The starting design is a 73-residue minibinder that lays its second strand along a strand of its target, an SCP domain-containing protein from Bacteroidota.

Target sequence: MKLINRSLCLIGMICLLASCSADPETEVLETVNLESHFELAQDQQFANEVLDVINEHRSQLGLSDLQLHVASEDKAIEHTAYMVEQNKMSHDNFFHRSDYLKSKGADKVSENVAYGQRTPEAVVAAWLKSPSHKEAIESDFTHTGIGVISNKNGINYYTQIFIK

Starting binder sequence: METYTLVIFKKGEKEPSFILQDLTKDELVDQVDQFRDQVPNYENYELYYYNDEDGDSWEDAKLKKIEDFLEEQ

In silico complex, binder last:
């Protein structure tokens, strides 16, 4: 029975939204963890669409598609949840994630993060406007994983991990 | 705002092990500190950076040693 329930009960996920929420949602989730609801769930369809937009871009440049890599996706989801809980975009603990992925066979690891874009096209466009994020998307990486999680206000956080 | 890319190579290798992009000055310093804290054999690596305005990729940019950046802070 895989009914699985992962952390659904985060609706108390509060951020600085309408009233600069400083609600300690993260602390509540860590201490109670009874029923998370909607707040820290991966939006898998959205993540898949982001990958599709990126691979369409790569195809137009004659580059191979990035393939989904489950371990990279798991780490991207984990970090995206962390950023939502911190109410802050960051690369915190990147080297722990990267060491784990290198232990699974990755030779080179990179990471893009974003916050606020509402569509797959918008987040990819934002990354492509930054020369360094664009370079990651257009480089010789072979696999990727993408985390997409909304905060309580419906605002998305994004992590994309690239490996070769 | 000025952003930087951190590029880290294992000594003797021509491909980077880690690349982190779009870092502010404070974030670059913080990520160097995190690298030294999180990677046990960090002395086996060489850390470089470039200003994102000066290059479109790590292969084309003139990489500078991270020590030069830290001395300016």

Binder Ser17 and Ile19 join the strands through backbone hydrogen bonds to target Val109. Binder Phe18 and Leu20 rest against target Phe94 and Phe95, while the binder's first helix brings Gln34, Phe35 and Gln38 to the same region. At the end of the second strand, binder Gln21 and Asp22 meet the surface around target Ser132.

All structures and all changes in binding described here are computed, and none has been checked by experiment. Each mutant is made from, and compared with, the best design so far, called the reference.

## Leu20 to Ile

Does changing binder Leu20 to Ile enhance affinity over the reference? No, predicted affinity is diminished. Both side chains touch target His91, Phe94 and Phe95 from the second strand. Elsewhere, binder Gln38 gains a hydrogen bond to target Asn93, and binder Gln21 loses one to target Glu135. Isoleucine branches closer to the backbone, so the site may prefer leucine's shape.

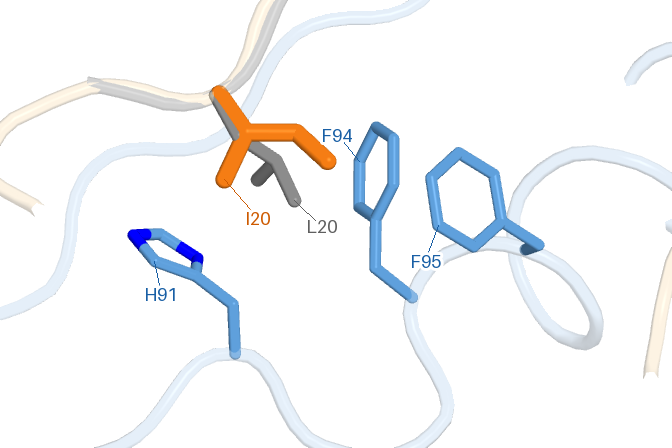
Leu20 to Ile beside target His91, Phe94 and Phe95, with the old binder laid onto the new pose, the old side chain gray, the new one orange and target residues blue. In every panel, a dashed line is a polar contact in that particular model; the description keeps to bonds found in a majority of the models.

## Gln38 to Ser

What does changing binder Gln38 to Ser do to the strength of the complex? It is predicted to weaken it greatly. From the first helix, glutamine lies against target Asn93, Phe95 and His96 and hydrogen bonds to the backbone of the latter two. The mutant cannot be placed reliably on the target, but serine is probably too short to make those bonds.

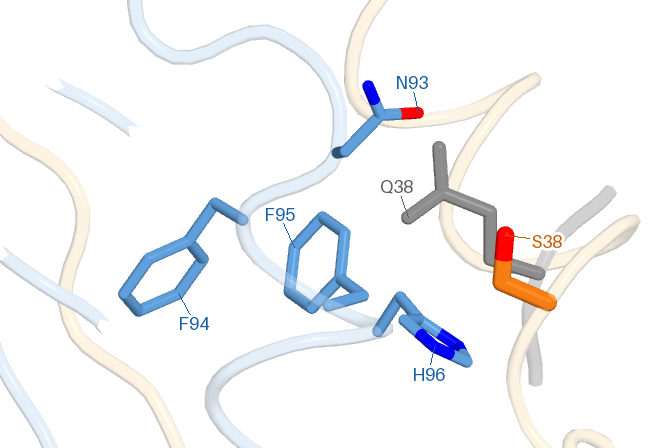
Gln38 to Ser, with target Asn93, Phe94, Phe95 and His96.

## Leu20 to Phe

Is binder Leu20 to Phe an upgrade for binding? No, it is a large predicted downgrade. Leucine fits against target His91, Phe94 and Phe95, whereas the mutant has no dependable modelled position. An aromatic ring might seem a natural partner for these residues, but it may be too bulky for the space between them.

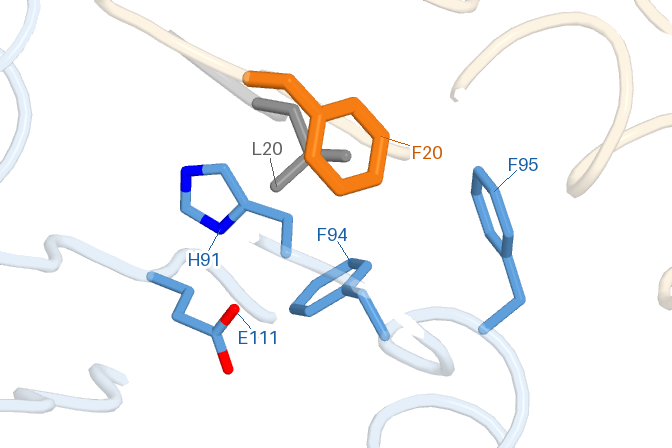
Leu20 to Phe, with target His91, Phe94, Phe95 and Glu111.

## Asp22 to His

Does the binder's Asp22 to His mutant show enhanced affinity? Yes, computed affinity is enhanced, and this mutant becomes the reference. At the end of the second strand, histidine keeps the backbone hydrogen bond to target Ser132 and the contact with target His133, and adds a hydrogen bond to target Ser130. That extra bond plausibly helps, as may shedding a negative charge.

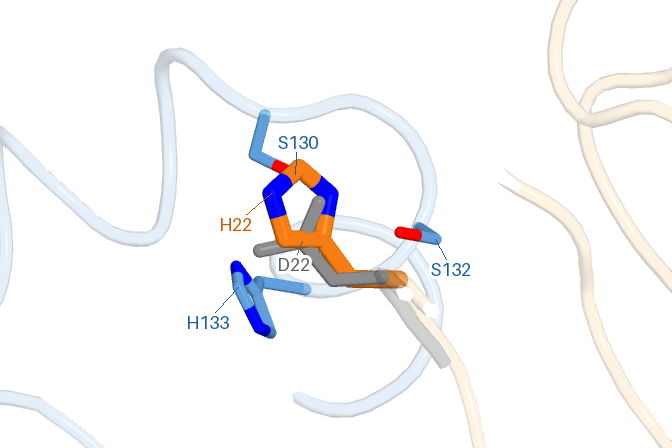
Asp22 to His, with target Ser130, Ser132 and His133.

## Phe18 to Tyr

How does binder Phe18 to Tyr affect the strength of the complex? It strengthens the modelled complex, and Tyr18 joins His22 in the reference. The ring still lies against target Phe94, Phe95, Ser98 and Lys102, and now also touches and hydrogen bonds to target Asp99. The backbone of binder Ser17 gains a bond to target Lys102. Tyrosine's hydroxyl appears to add a polar link without sacrificing the ring's fit.

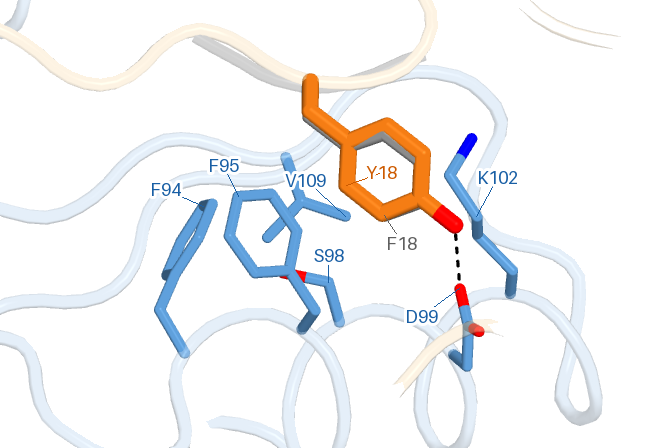
Phe18 to Tyr, with target Phe94, Phe95, Ser98, Asp99 and Lys102.

## Gln21 to His

Is binder Gln21 to His an upgrade over the reference? Yes, it is a large upgrade in predicted binding, and it is carried forward. In the current reference, this strand glutamine only rests against target Ser132. Histidine keeps that contact, hydrogen bonds to the serine's backbone and reaches target Glu135. Its rigid ring may hold these contacts more steadily, outweighing losses elsewhere that include the bond from binder Ser17 to target Lys102.

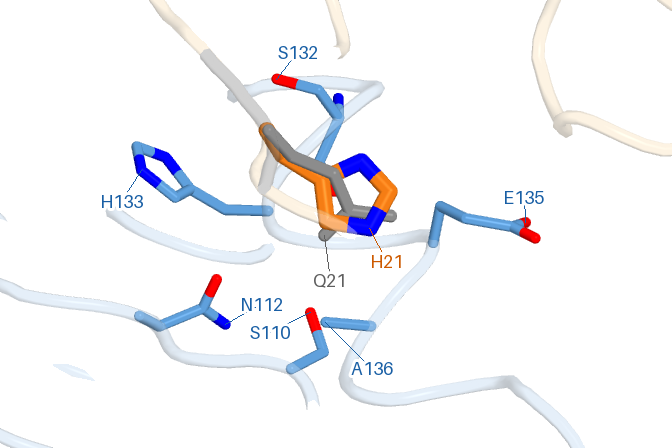
Gln21 to His, with target Ser110, Ser132, His133, Glu135 and Ala136.

## Phe35 to Met

Does changing binder Phe35 to Met enhance affinity? No, predicted affinity is comparable, and the reference keeps phenylalanine. Both side chains reach from the first helix to target Phe95. Methionine is long, flexible and nonpolar, which suggests that this contact can be made without an aromatic ring.

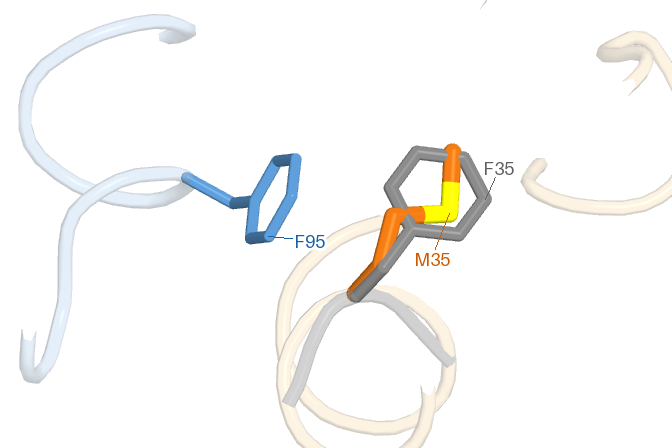
Phe35 to Met, with target Phe95.

## Val39 to Ala

What does binder Val39 to Ala do to the strength of the complex? It is expected to weaken it. Valine, in the loop after the first helix, sits against target Phe95. Alanine loses that contact and only grazes target Asp99. The smaller side chain probably leaves part of the target's hydrophobic ring uncovered.

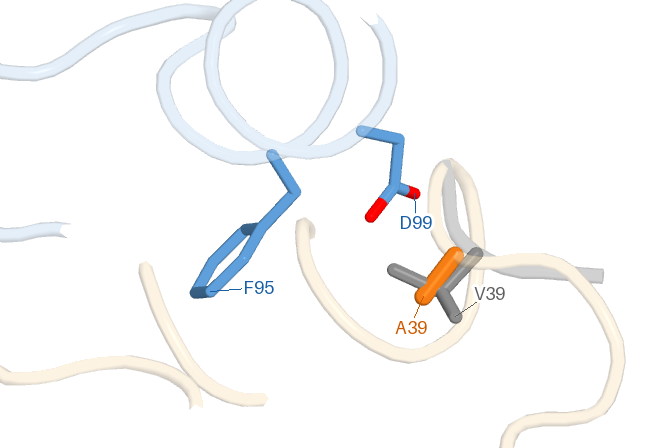
Val39 to Ala, with target Phe95 and Asp99.

## Asp56 to Gly

Is binder Asp56 to Gly an upgrade for binding? Yes, it is a computed upgrade, and Gly56 enters the reference. This loop aspartate only brushes target Pro131 and Glu135, and glycine brushes Glu135 alone. Farther away, binder Ser17 gains a hydrogen bond to target Lys102, and binder Tyr18 regains its packing against target Asp99. The local contacts explain little, though removing a negative charge near target Glu135 may ease repulsion.

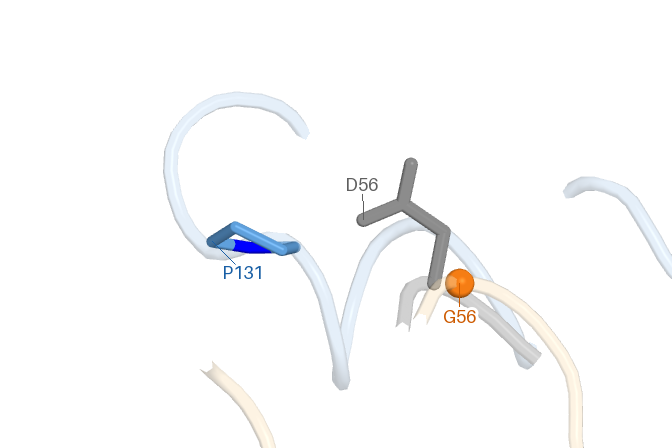
Asp56 to Gly, with target Pro131.

## Leu20 to Arg

Does the binder's Leu20 to Arg mutant have higher affinity than the reference? No, predicted affinity is greatly diminished. Leucine now lies against target His91 and Phe94, while the mutant yields no trustworthy arrangement of the complex. A long, charged side chain is likely a poor match for a site that suits a compact, nonpolar one.

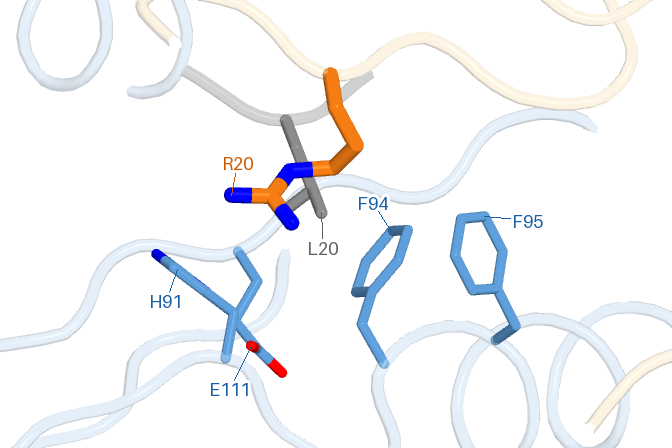
Leu20 to Arg, with target His91, Phe94, Phe95 and Glu111.

## Val39 to Glu

What happens to the strength of the complex when binder Val39 changes to Glu? The modelled complex weakens. The loop gives up its contact with target Phe95 and puts a negative charge near target Asp99. Repulsion may contribute, but alanine also fares worse here without any charge, so the lost hydrophobic contact is the likely common cause.

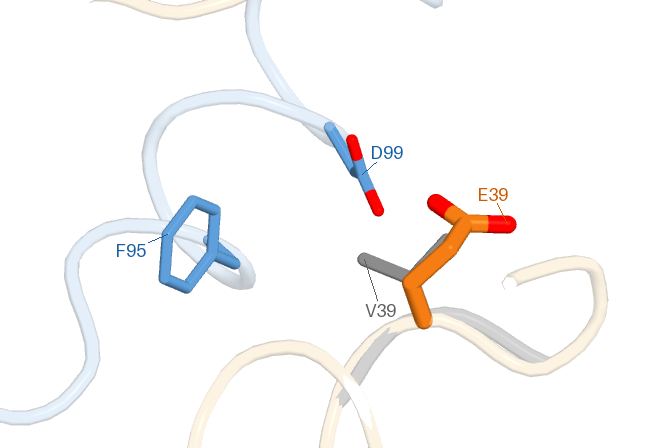
Val39 to Glu, with target Phe95 and Asp99.

## Ser17 to Ala

Is binder Ser17 to Ala an upgrade over the reference? No, it is a downgrade in predicted binding. Serine hydrogen bonds to target Lys102 and pairs its backbone with that of target Val109. Alanine, lacking the hydroxyl, bonds to the lysine through its backbone instead, and its pairing with Val109 disappears. The hydroxyl may therefore help keep this end of the strand aligned.

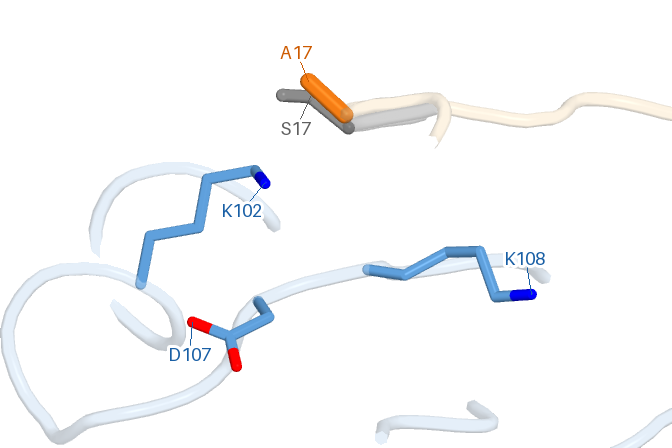
Ser17 to Ala, with target Lys102, Asp107 and Lys108.

## Tyr18 to His

Does changing binder Tyr18 to His enhance affinity? No, computed affinity falls sharply. Histidine still touches target Phe94, Phe95 and Lys102, but it trades packing against target Ser98 for a hydrogen bond and loses target Asp99 altogether. Binder Ser17 also loses its bond to target Lys102. The smaller, more polar ring seems unable to both cover the hydrophobic surface and reach the aspartate.

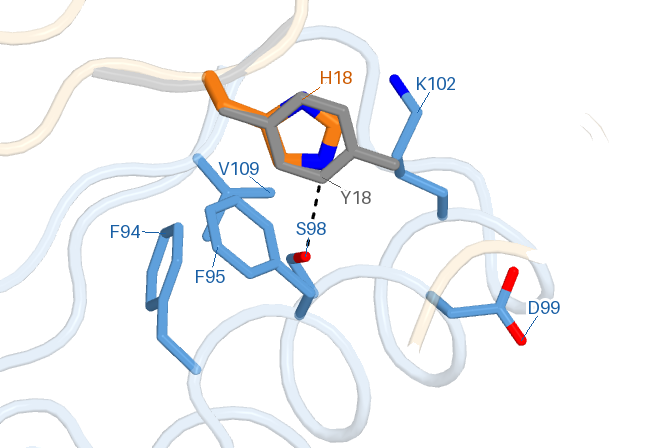
Tyr18 to His, with target Phe94, Phe95, Ser98, Asp99 and Lys102.

## Phe35 to Leu

What does binder Phe35 to Leu do to the strength of the complex? It is predicted to weaken it. Leucine touches target Phe95 just as phenylalanine does. Binder Gln34 now touches that ring too, while binder Tyr18 loses its packing against target Asp99. These contacts offer no clear explanation. Since methionine is tolerated, branched leucine may lack the reach or shape that this helix position needs.

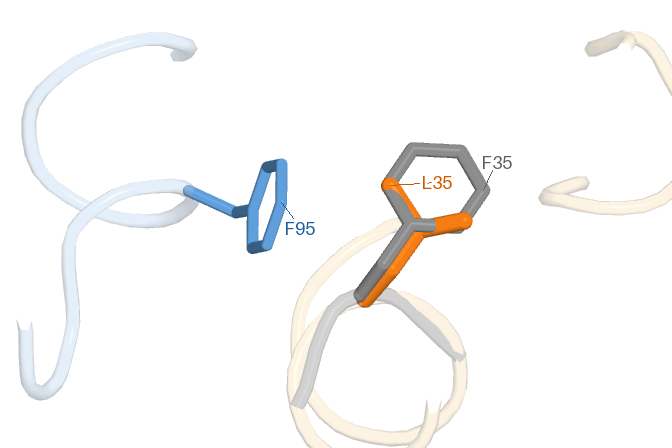
Phe35 to Leu, with target Phe95.

## Ser57 to Thr

Is binder Ser57 to Thr an upgrade for binding? No, the prediction is a sideways move, and serine stays. In the reference, this loop serine only skims target Glu135. Threonine makes fuller contact, and binder Tyr50 gains a hydrogen bond to the same glutamate. These additions may count for little because a charged side chain is already well served by water.

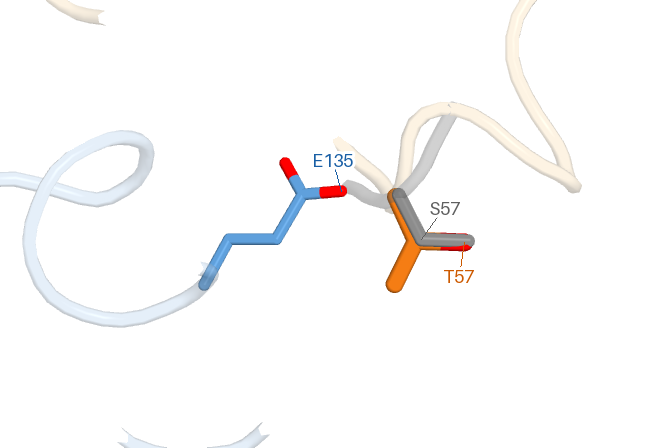
Ser57 to Thr, with target Glu135.

## Gln38 to Pro

Does the binder's Gln38 to Pro mutant show enhanced affinity? No, its modelled affinity is much lower. Proline still touches target Phe95 and His96 but loses the hydrogen bonds to their backbone and the contact with target Asn93. Nearby, binder Gln34 loses its bond to target Asp92, while binder Gln31 gains one to the backbone of target His91. As with serine, the missing amide is a likely cause, and proline may also strain the helix.

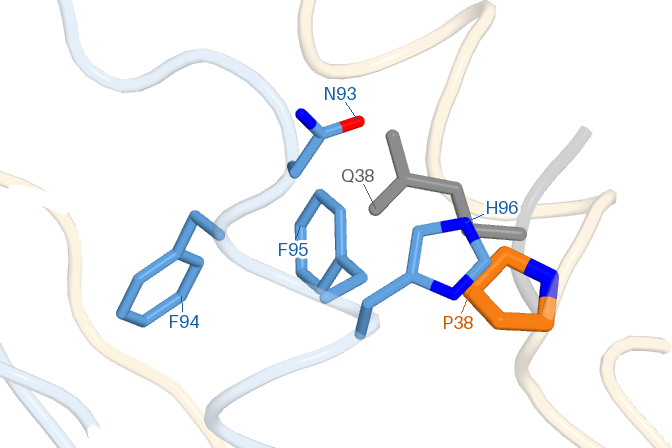
Gln38 to Pro, with target Asn93, Phe94, Phe95 and His96.

## Ile19 to Val

How does binder Ile19 to Val affect the strength of the complex? It greatly weakens the computed complex. Both residues make the same backbone hydrogen bonds to target Val109 and Ser110. Elsewhere, the bond from binder Ser17 to target Lys102 shifts to the serine's backbone, and binder Gln31 meets target His91. The contacts do not account for so large an effect, though isoleucine's extra carbon might help seat the strand.

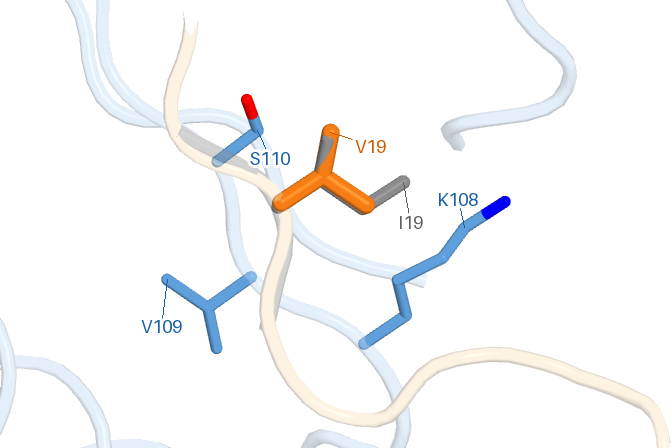
Ile19 to Val, with target Lys108, Val109 and Ser110.

## Gly56 to Lys

Is binder Gly56 to Lys an upgrade over the reference? No, it is a sideways move in predicted binding, so glycine remains. Either residue makes only glancing contact with target Glu135. Because such different residues fare alike, the earlier gain in this loop more likely comes from removing aspartate than from glycine's flexibility.

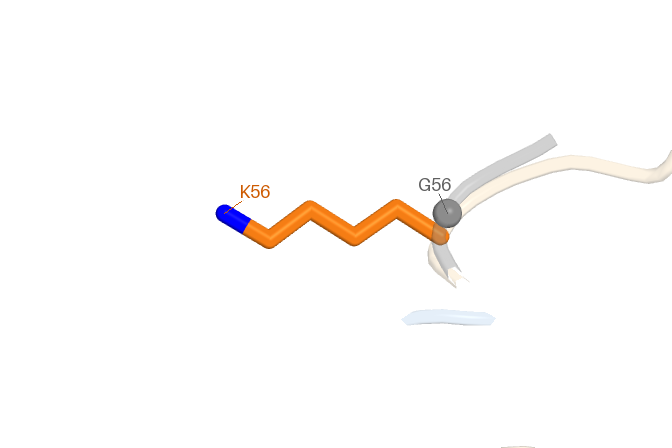
Gly56 to Lys, with no target residue near enough to be drawn.

## The best design and what the target wants

The best design carries four edits: Phe18 to Tyr, Gln21 to His, Asp22 to His and Asp56 to Gly. It is predicted to bind far better than the starting design, and its interface is modelled with confidence.

Final binder sequence: METYTLVIFKKGEKEPSYILHHLTKDELVDQVDQFRDQVPNYENYELYYYNDEDGGSWEDAKLKKIEDFLEEQ

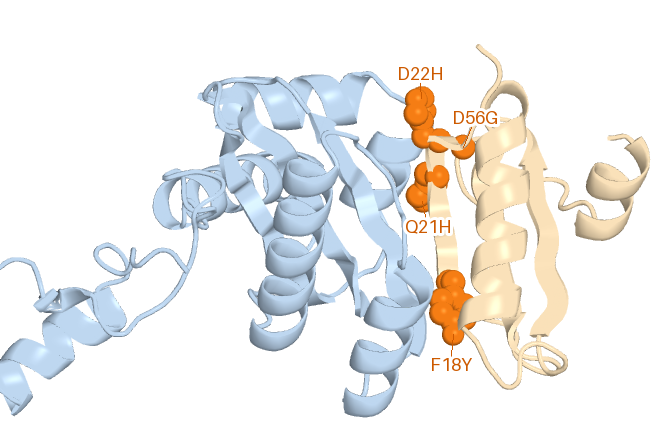
The whole final complex, with the target pale blue, the binder pale orange and the side chains that differ from the start shown as orange spheres.

The predictions favor a binder strand that pairs with the target at Val109 and carries closely fitted side chains. On the binder, that means serine at 17 to bond with target Lys102, isoleucine at 19, and leucine at 20 against target His91 and Phe94. Position 18 does best with tyrosine, whose ring covers target Phe94 and Phe95 while its hydroxyl reaches target Asp99. Histidines at binder positions 21 and 22 combine packing with hydrogen bonds around target Ser130 and Ser132.

Around target Phe95, the predictions favor nonpolar cover from phenylalanine or methionine at binder position 35 and valine at 39, with glutamine at 38 bonding to the target's backbone. The binder loop at 56 and 57 is more permissive, accepting glycine or lysine at the first and serine or threonine at the second.

They disfavor acidic side chains at binder positions 39 and 56, near target Asp99 and Glu135, as well as smaller replacements at 17, 18, 19, 38 and 39 and bulky or charged ones at 20. Similar chemistry is no guarantee of a similar fit, since valine at 19, isoleucine at 20 and leucine at 35 all lower predicted binding.